Scientist: The target is an EthD domain-containing protein from Nocardia.

Target sequence: MHLIVFSSPRAGMDEEYNTWYTEVHIPDMLEIPGVKSCTRLRAQPVGGQPPEFAYQADYDIDGDAGAVLKEIKDRSTDGRIRLSPSIDPAAMKVTVWESL

Starting antibody Fv: VH: EVQLVQSGAEVKKPGASVKVSCKASGYTFTSYAIHWVRQAPGQGLEWIGGINPKSGTTVYRRKFQGRVTMTADTSTSTVYMELSSLRSEDTAVYYCARHEYGGYFGVWGQGTLVTVSS VL: DVQVTQSPSSLSASVGDRVTITCRSSQSALNYYGKNFLSWYLHKPGKAPQLLIYEASKRASGVPDRFSGSGSGTDFTLTISSLQPEDFATYYCMQLFNHRATFGQGTKVEIK

Predicted complex (target, then binder):
């Protein structure tokens, strides 16, 4: 299973966002049972059109993606997932994919 | 003090274009997206689109795709909305609004009346 | 496309009345990190919209205690506990999702 998160930071906060994502957020996410690894990607324009989201995180999930999503919400609420002021919650799209 | 100040009222004929400005002050212009919202007479609030002033990235409501263009000028801290091929139903008050952290509109411009009449 | 529906479309009330307005979305406002991105606005003719409630239940600065918001996911409520003369206005809920804002159709609160 893959949990693929598309996101853009608040305008002008890319450096803080990417540092937090790599050094704080991914380690916190990897503490969740079933989250095996994460690959981060930066979007590139296609056909001269700017991308909808600047970044993508691809989490490799072993087991139930619904359980992982619940853990993300719980741990974000109780501080085990440490959030950054650089995030823009309206600039996110969360998708779940199974391998064919 | 955070402020958004819009350009003045416009009267246009059908088929023309209008360009409304929204000048930001009191904050770091490139750190917040700006959205445009209108209200036609007797109608509710209608979202038109938004722009990230740092990247120039825009998102438009599908109904306006192809007729609306939003731009930002960082040297003057000003966002522009241009609406082309005007129709009488485009008569409305147009507002700019700042996208606050947390996904809401906390700061609004004073509104710009655009009247489209023959 | 996200659809946001308010109920009722209009209501008549007297000063001192308790007013309840509901907002329902076709898309959950509860985000990946457990926060609801649903906000409420007051709008009077000739004035810009005014933010009342953000994150479903948080009052904006300067908004009186008589305004409260509740709900999560797809169903939200704005309550005015004791209606005042200045509260006769049109009220809108709004959801931001995937960079797009969707307003409810509005609820006009009129003097009885």
């Amino acid at each position: 299973m893959h949990l693929i998160v598309f996101s853009s930071p608040r305008a002008g906060m890319d450096e803080e966002y990417n540092t937090w994502y790599t050094e704080v957020h991914i380690p916190d996410m990897l503490e969740i049972p079933g989250v095996k690894s994460c690959t981060r990607l930066r979007a590139q324009p296609v056909g001269g059109q700017p991308p909808e989201f600047a970044y993508q995180a691809d989490y490799d999930i072993d087991g139930d993606a619904g359980a992982v999503l619940k853990e993300i919400k719980d741990r974000s609420t109780d501080g085990r997932i440490r959030l950054s002021p650089s995030i823009d919650p309206a600039a996110m799209k969360v998708t779940v994919w199974e391998s064919l | 003090e955070v402020q958004l100040v819009q350009s003045g009222a416009e009267v246009k004929k059908p088929g023309a274009s209008v360009k409304v400005s929204c000048k930001a002050s009191g904050y770091t212009f490139t750190s917040y997206a700006i959205h445009w919202v209108r209200q036609a007479p007797g109608q509710g609030l209608e979202w038109i689109g938004g722009i990230n002033p740092k990247s120039g990235t825009t998102v438009y409501r599908r109904k306006f795709q192809g007729r609306v263009t939003m731009t930002a000028d960082t040297s003057t801290s000003t966002v522009y909305m241009e609406l082309s091929s005007l129709r009488s139903e485009d008569t409305a008050v147009y507002y700019c609004a700042r996208h606050e952290y947390g996904g809401y509109f906390g700061v609004w411009g004073q509104g710009t009346l655009v009247t489209v009449s023959s | 496309d996200v659809q946001v529906t308010q109920s009722p479309s209009s209501l008549s009330a007297s000063v001192g009345d308790r007013v309840t307005i509901t907002c329902r979305s076709s898309q959950s406002a509860l985000n990946y990190y457990g926060k609801n991105f649903l906000s409420w606005y007051l709008h009077k003719p000739g004035k810009a919209p005014q933010l009342l409630i953000y994150e479903a239940s948080k009052r904006a600065s300067g908004v009186p205690d008589r305004f409260s918001g509740s709900g999560s996911g797809t169903d939200f409520t704005l309550t005015i506990s004791s209606l005042q003369p200045e509260d006769f206005a049109t009220y809108y809920c709004m959801q931001l999702f995937n960079h797009r804002a969707t307003f409810g159709q509005g609820t006009k609160v009129e003097i009885k």

All structures and changes in binding discussed here are computational predictions, not experimental observations.

With H: and L: marking the antibody's heavy and light chains, each numbered sequentially, what does H:Ser31→Leu/L:Tyr33→Phe/L:Asn98→Asp do?

Colleague: This variant is predicted to bind worse, so the starting design remains the parent. There, L:Tyr33 in CDR-L1 hydrogen-bonds to target His25 and nestles among Ile72, Ser76, Leu83, Ile87 and Met92. H:Ser31 in CDR-H1 and L:Asn98 in CDR-L3 only graze the target. Phenylalanine lacks the hydroxyl for that hydrogen bond, a plausible cost, but the variant cannot be placed reliably and any of the three edits could contribute.

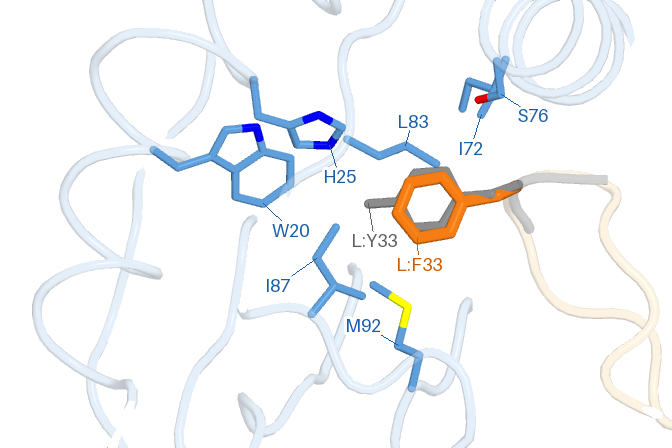
L:Tyr33→Phe, with the old side chain gray, the new one orange, and target residues including His25, Ile72 and Leu83 blue. Throughout, dashed lines are the polar contacts of just the one model drawn; the text goes by what most predictions agree on, which may be fewer bonds.

Scientist: What about L:Asn98→Asp alone?

Colleague: It too is predicted to bind worse and is dropped. The asparagine lies loosely beside target Glu52, Phe53, Ala90, Met92 and Lys93. Aspartate has a similar shape but trades a hydrogen-bond donor for a negative charge. Its short side chain might hold that charge awkwardly near Glu52, though there is no dependable bound structure to confirm this.

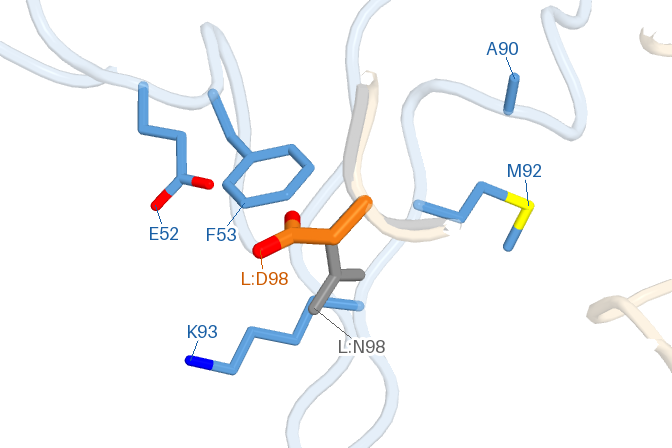
L:Asn98→Asp, overlaid on the parent's pose, near target Glu52, Phe53 and Lys93.

Scientist: How does L:Tyr33→Leu/L:Leu38→Phe/L:His99→Phe fare?

Colleague: Predicted binding is worse, and the parent stays. Leucine at L:33 gives up both the ring and the hydroxyl that reaches target His25. L:Leu38 in CDR-L1 has no lasting target contact, while L:His99 in CDR-L3 rests against target Phe53 and Ala91 and shares a backbone hydrogen bond with Ala90. Where the new side chains would sit is uncertain, and their effects cannot be separated.

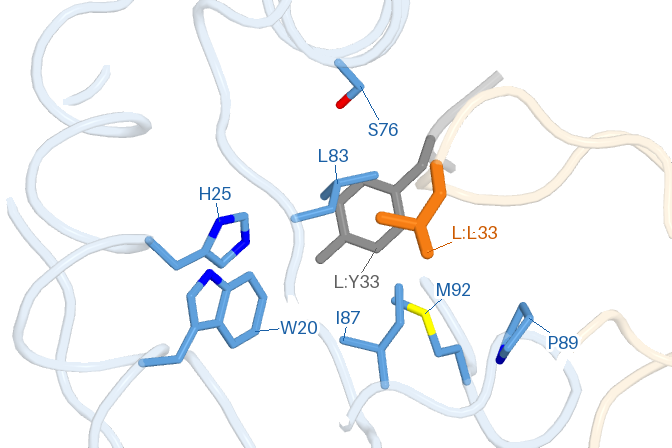
L:Tyr33→Leu, overlaid on the parent's pose, among target His25, Leu83, Ile87 and Met92.

Scientist: And H:Ser31→Val/L:Tyr33→Trp/L:Gly34→Glu?

Colleague: That combination is predicted to bind worse and is set aside. In the parent, H:Ser31 brushes target Arg10 and Ala11, and L:Gly34 brushes Lys73. Tryptophan may be too bulky for the tyrosine's niche, and replacing glycine may restrict the CDR-L1 backbone. Both ideas are tentative, since no convincing bound arrangement emerges.

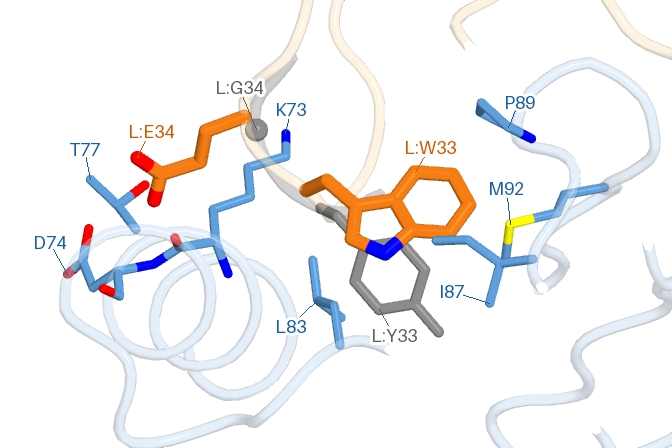
L:Tyr33→Trp/L:Gly34→Glu, overlaid on the parent's pose, with target Lys73, Thr77, Leu83 and Met92.

Scientist: What happens with H:His99→Arg, in CDR-H3?

Colleague: It is predicted to bind far better and becomes the parent. The histidine's hydrogen bond to target Asp88 turns into a salt bridge, and the backbone of H:Gly102 gains a hydrogen bond to the same aspartate. Arginine is longer than histidine and reliably positive, which probably makes it a much better partner for the carboxylate. As this is a single edit, the gain belongs to it.

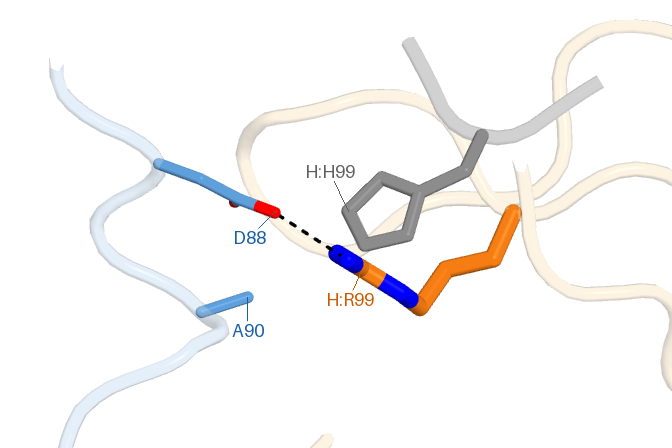
H:His99→Arg beside target Asp88 and Ala90.

Scientist: On that parent, what does L:Tyr33→Phe do by itself?

Colleague: The variant is predicted to bind far worse, so tyrosine stays. Only the hydroxyl that bonds to target His25 is removed, yet the complex no longer settles into a trustworthy arrangement. This suggests that a hydrophobic ring is not enough here: the largely nonpolar niche also contains a histidine that needs a polar partner.

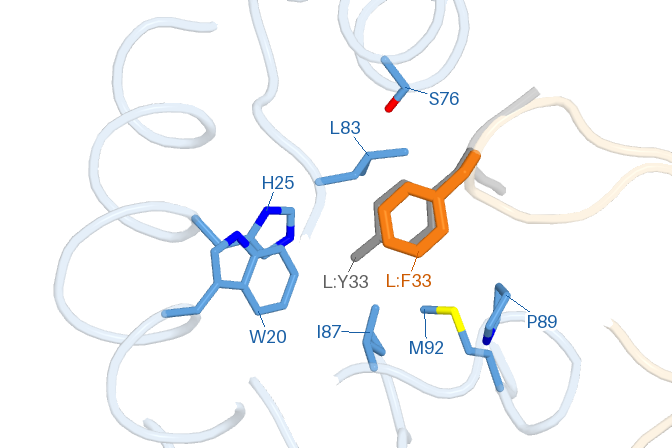
L:Tyr33→Phe with target Trp20, His25, Ser76 and Leu83.

Scientist: How about H:Thr57→Val/L:Phe37→Leu/L:His99→Arg?

Colleague: This one is predicted to bind better, and all three edits carry forward. In CDR-H2, valine sits against target Pro50, which threonine only skims; a methyl in place of a hydroxyl suits proline's nonpolar ring. L:Arg99 keeps the contact with target Phe53 and adds a salt bridge to Glu52. In CDR-L1, the smaller L:Leu37 holds target Ala90 but lets go of Pro89. Elsewhere, L:Leu96 gains contact with Ala90 and H:Gly102 loses its bond to Asp88. No single edit can be credited.

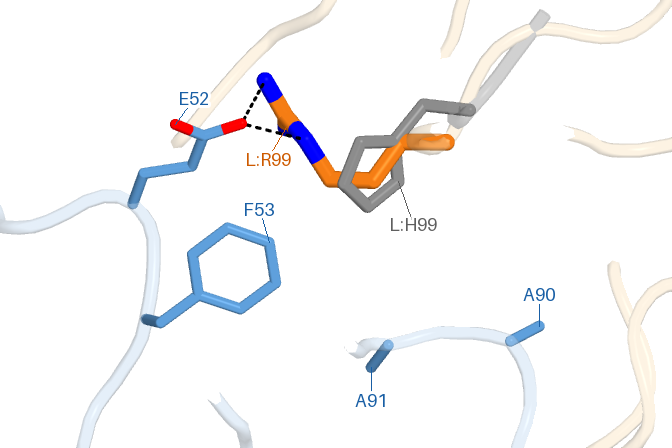
L:His99→Arg with target Glu52, Phe53, Ala90 and Ala91.

Scientist: What comes of H:Ala33→Glu/H:Lys54→Tyr/L:Tyr32→Ile?

Colleague: Predicted binding is better, making this the new parent. H:Tyr54 in CDR-H2 lies against target Ala11 and Gly12, where lysine hardly reaches Gly12; such small residues leave room for a flat ring. L:Ile32 in CDR-L1 loses target Val5 but keeps Leu69, Ile72, Met92 and Val94, a hydrophobic patch suited to an aliphatic side chain. Position H:33 in CDR-H1 makes no stable contact before or after.

Nearby, H:Arg99, L:Leu37 and L:Asn98 gain contacts with target Ala90, Pro89 and Lys93, respectively, while L:Tyr33 loses Ile87. The L:Arg99 salt bridge to Glu52 also disappears, so it seems dispensable. The improvement belongs to the edits as a group.

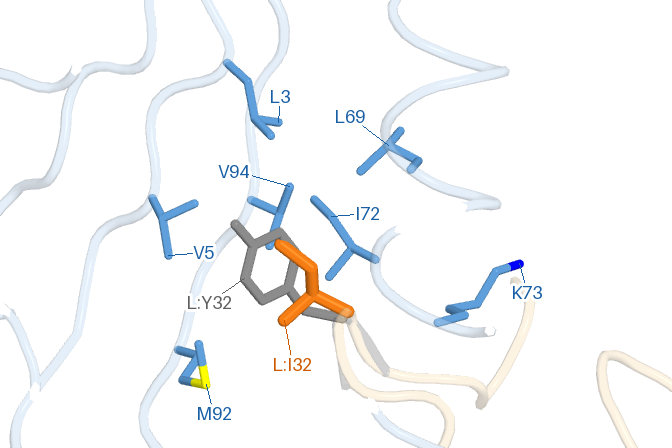
L:Tyr32→Ile among target Val5, Leu69, Ile72, Met92 and Val94.

Scientist: What does H:Tyr101→Ser/L:Leu96→Ala/L:Asn98→Glu give?

Colleague: It is predicted to bind about as well as the parent, which is retained. In CDR-H3, H:Ser101 keeps target Arg10 and exchanges the tyrosine's packing against Asp88 for a hydrogen bond to the Ile87 backbone. In CDR-L3, L:Ala96 almost loses touch with target Ala90. L:Glu98 keeps Lys93 and adds Phe53 and a backbone hydrogen bond with Ala90, but brings its negative charge near target Glu52. Gains and losses may cancel.

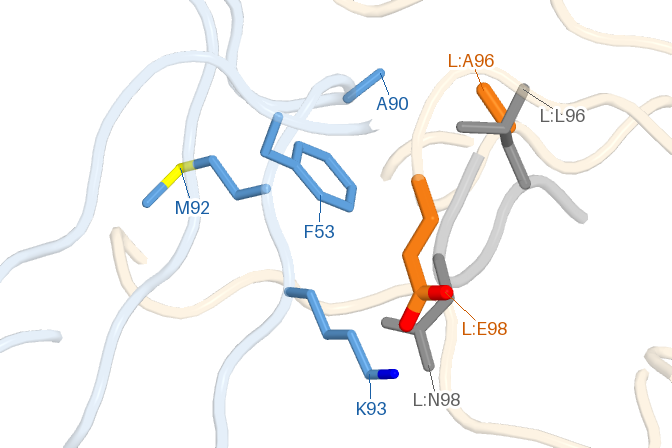
L:Asn98→Glu/L:Leu96→Ala with target Phe53, Ala90, Met92 and Lys93.

Scientist: And L:Ile32→Arg/L:Tyr33→Phe/L:Leu96→Phe?

Colleague: That variant is predicted to bind far worse and is discarded. L:Arg32 makes a backbone hydrogen bond to target Ser76 but keeps only Val94 of the hydrophobic patch, an unlikely home for a charge. L:Phe33 loses target His25 and Ile72, while L:Phe96 touches Ala90 as leucine does. Since L:Tyr33→Phe is very costly alone in an earlier parent, the arginine's share is unclear.

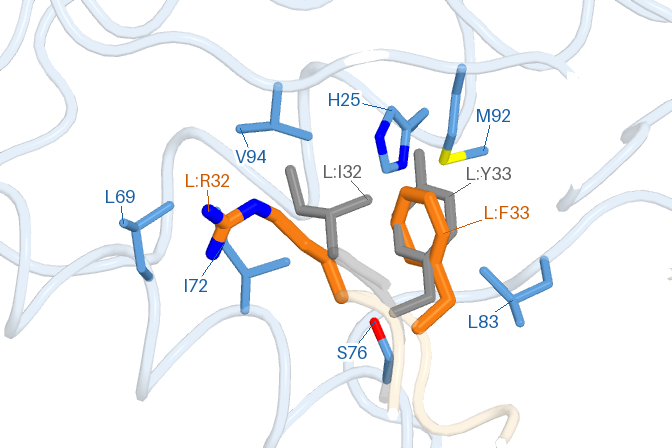
L:Tyr33→Phe/L:Ile32→Arg with target His25, Leu69, Ile72, Ser76 and Val94.

Scientist: What is the effect of H:Tyr101→Ser on its own?

Colleague: Alone, it is predicted to bind worse, so the tyrosine is kept. Serine still meets target Arg10 but loses Asp88, and this time no hydrogen bond to Ile87 appears. H:Val57 also loses a contact with target Glu52, although L:Tyr33 regains Ile87. The broad ring probably supplies packing whose loss matters unless other changes compensate.

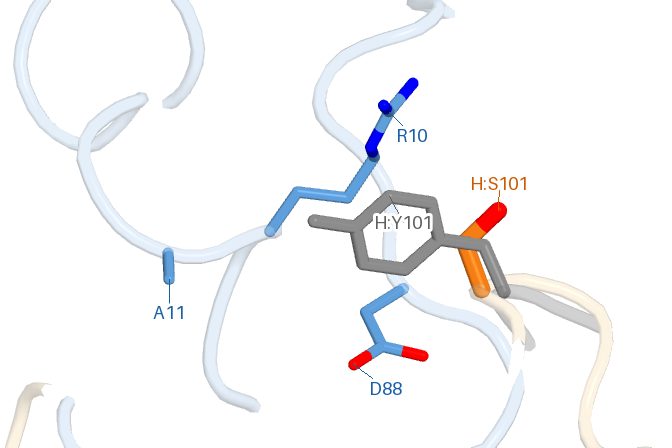
H:Tyr101→Ser next to target Arg10, Ala11 and Asp88.

Scientist: And L:Asn98→Glu as a single edit?

Colleague: Predicted binding is essentially unchanged, and the parent stands. Glutamate lies against target Lys93 as asparagine does, with no salt bridge. Among the surrounding shifts, L:Arg99 gains a backbone hydrogen bond with Ala90 and H:Tyr101 loses Asp88. Negative charge alone therefore cannot explain the aspartate result; glutamate's extra length or the different parent may matter.

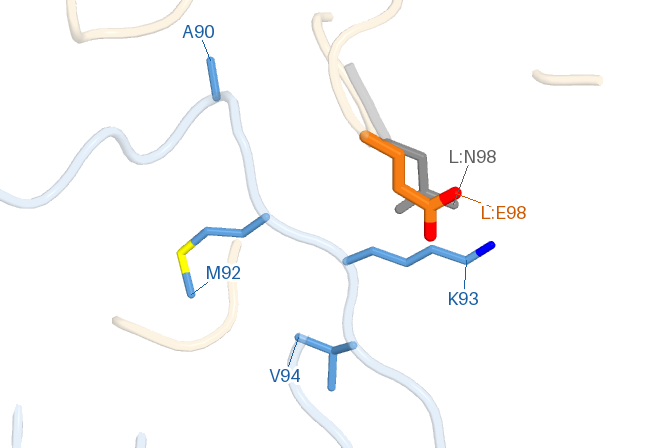
L:Asn98→Glu near target Ala90, Met92, Lys93 and Val94.

Scientist: How does L:Leu96→Ala do alone?

Colleague: It is predicted to bind much like the parent and is not adopted. Shortening the side chain removes most of its contact with target Ala90, which H:Arg99 also loses. Meanwhile, hydrogen bonds form from H:Gly102 to target Asp88 and from L:Asn31 to the Pro89 backbone. The leucine's contact seems either minor or easily offset.

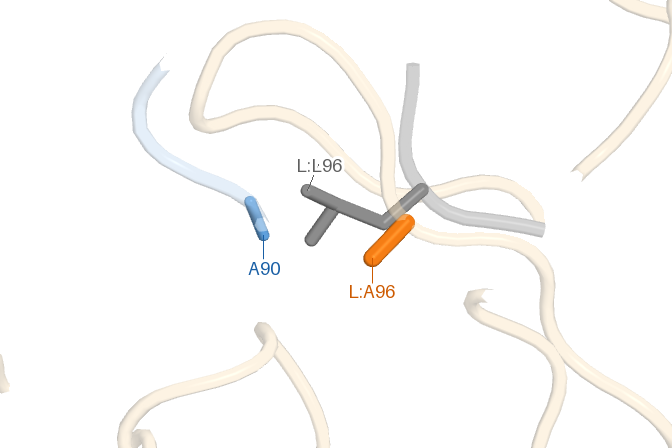
L:Leu96→Ala beside target Ala90.

Scientist: What about H:Gly56→Arg/L:Ile32→Leu/L:Tyr33→Asn?

Colleague: This set is predicted to bind worse, and none of it carries forward. H:Arg56 in CDR-H2 only grazes target Pro50, like the glycine. L:Leu32 stays on the hydrophobic patch, trading Leu69 for Val5, and adds a backbone hydrogen bond to Ser76. L:Asn33 loses the His25 bond and makes only faint contacts. That is the likeliest cost, since asparagine is polar but appears too short to fill the niche.

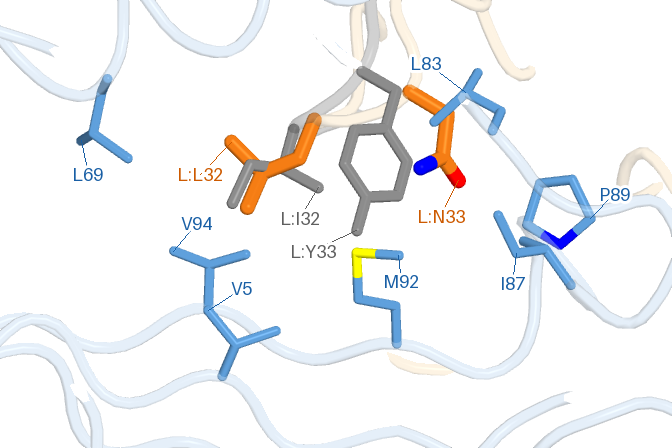
L:Ile32→Leu/L:Tyr33→Asn with target Val5, Leu69, Leu83 and Met92.

Scientist: What does L:Lys35→Ile, in CDR-L1, change?

Colleague: There is no real change in predicted binding, so lysine remains. Isoleucine reaches target Pro89, whereas lysine has no consistent partner. L:Asn31 bonds to the Pro89 backbone and L:Tyr33 regains Ile87, but H:Arg99 loses Ala90 and L:Arg99 loses Ala91. An added hydrophobic contact need not bring a net gain.

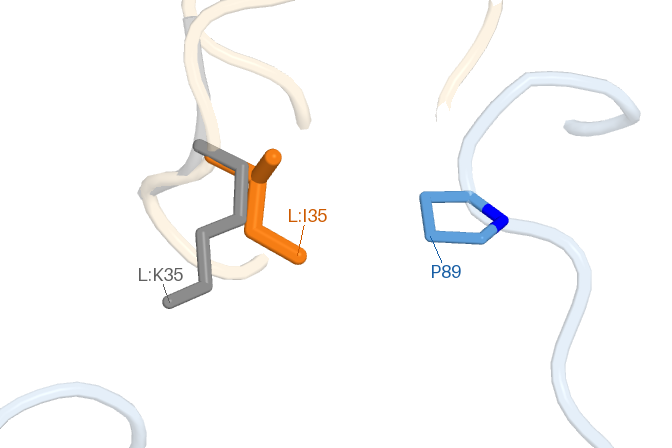
L:Lys35→Ile beside target Pro89.

Scientist: How does H:Tyr101→Ser/H:Gly102→Ser/L:Asn98→Glu compare?

Colleague: It is predicted to bind about equally well, leaving the parent in place. H:Ser101 keeps only target Arg10, H:Ser102 loses glycine's light touch on Asp88 and Pro89, and L:Glu98 stays against Lys93. Elsewhere, L:Arg99 gains the backbone bond with Ala90, while H:Val57 leaves Pro50 and Glu52. Both variants that tolerate H:Ser101 contain L:Glu98, which hints at compensation, but each has a third edit and the contacts do not settle it.

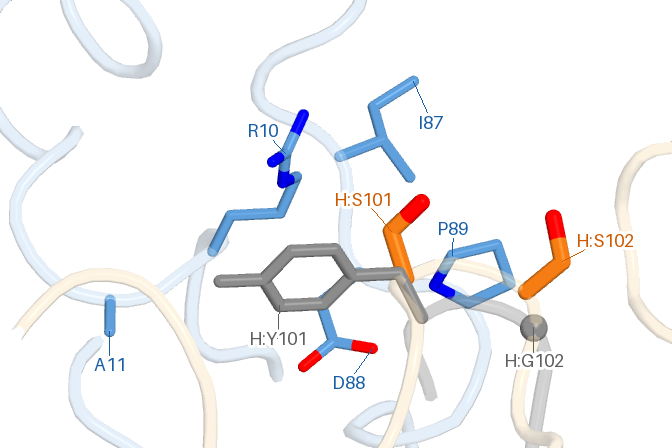
H:Tyr101→Ser/H:Gly102→Ser with target Arg10, Ile87, Asp88 and Pro89.

Scientist: And H:Tyr101→Gln/L:Asn31→Ile/L:Tyr33→Thr?

Colleague: The variant is predicted to bind far worse and is not kept. H:Gln101 holds target Arg10 but not Asp88, and L:Ile31 in CDR-L1 firms up a marginal contact with Pro89. L:Thr33 retains only Leu83, losing the His25 bond along with Ile72, Ser76 and Met92. L:Ile32 also slips from Leu69, and L:Leu37 from Pro89. Vacating the tyrosine's niche probably dominates, though that edit is not isolated.

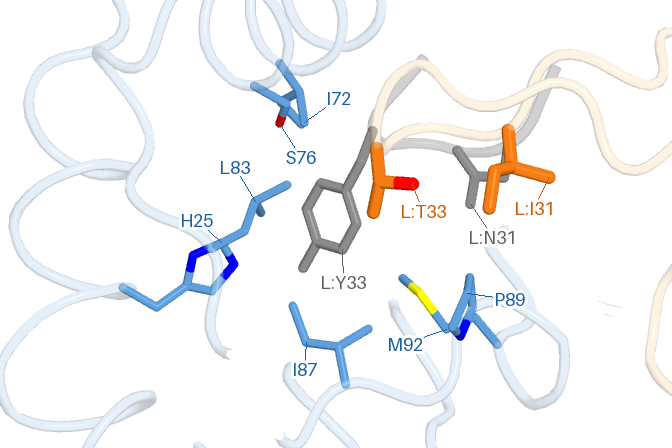
L:Tyr33→Thr/L:Asn31→Ile with target His25, Ile72, Leu83, Pro89 and Met92.

Scientist: Which design is best overall?

Colleague: It is the one carrying H:Ala33→Glu/H:Lys54→Tyr/H:Thr57→Val/H:His99→Arg/L:Tyr32→Ile/L:Phe37→Leu/L:His99→Arg. It is predicted to bind far better than the start, with a confidently modelled interface.

Its sequence is: VH: EVQLVQSGAEVKKPGASVKVSCKASGYTFTSYEIHWVRQAPGQGLEWIGGINPYSGVTVYRRKFQGRVTMTADTSTSTVYMELSSLRSEDTAVYYCARREYGGYFGVWGQGTLVTVSS VL: DVQVTQSPSSLSASVGDRVTITCRSSQSALNIYGKNLLSWYLHKPGKAPQLLIYEASKRASGVPDRFSGSGSGTDFTLTISSLQPEDFATYYCMQLFNRRATFGQGTKVEIK

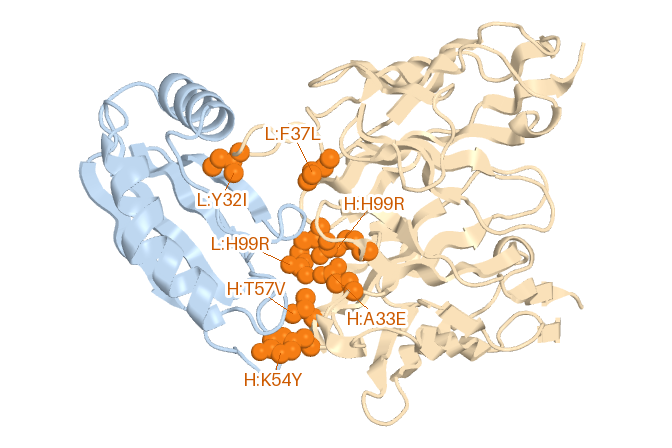
The whole final complex, with the target pale blue, the binder pale orange and side chains that differ from the start as orange spheres.

Scientist: So what does this target want from a binder?

Colleague: The predictions most clearly favor tyrosine at L:33, filling a nonpolar niche while hydrogen-bonding to target His25, and arginine at H:99, pairing with Asp88. They also favor tyrosine at H:101 against target Arg10 and Asp88, although serine is tolerated in some combinations.

With support only from grouped edits, they favor a hydrophobic side chain at L:32 for target Leu69, Ile72, Met92 and Val94, an aromatic ring at H:54 over Ala11 and Gly12, valine at H:57 by Pro50, and arginine at L:99 along Glu52 and Phe53. In the final design, the unedited L:Arg100 supplies the salt bridge to Glu52, and leucines at L:37 and L:96 cover Pro89 and Ala90.

Isoleucine at L:35, alanine at L:96 and glutamate at L:98 make little predicted difference. The predictions argue against aspartate at L:98, shrinking H:101 to serine alone, possibly a charge at L:32, and above all replacing L:Tyr33: every variant lacking it is predicted to bind worse.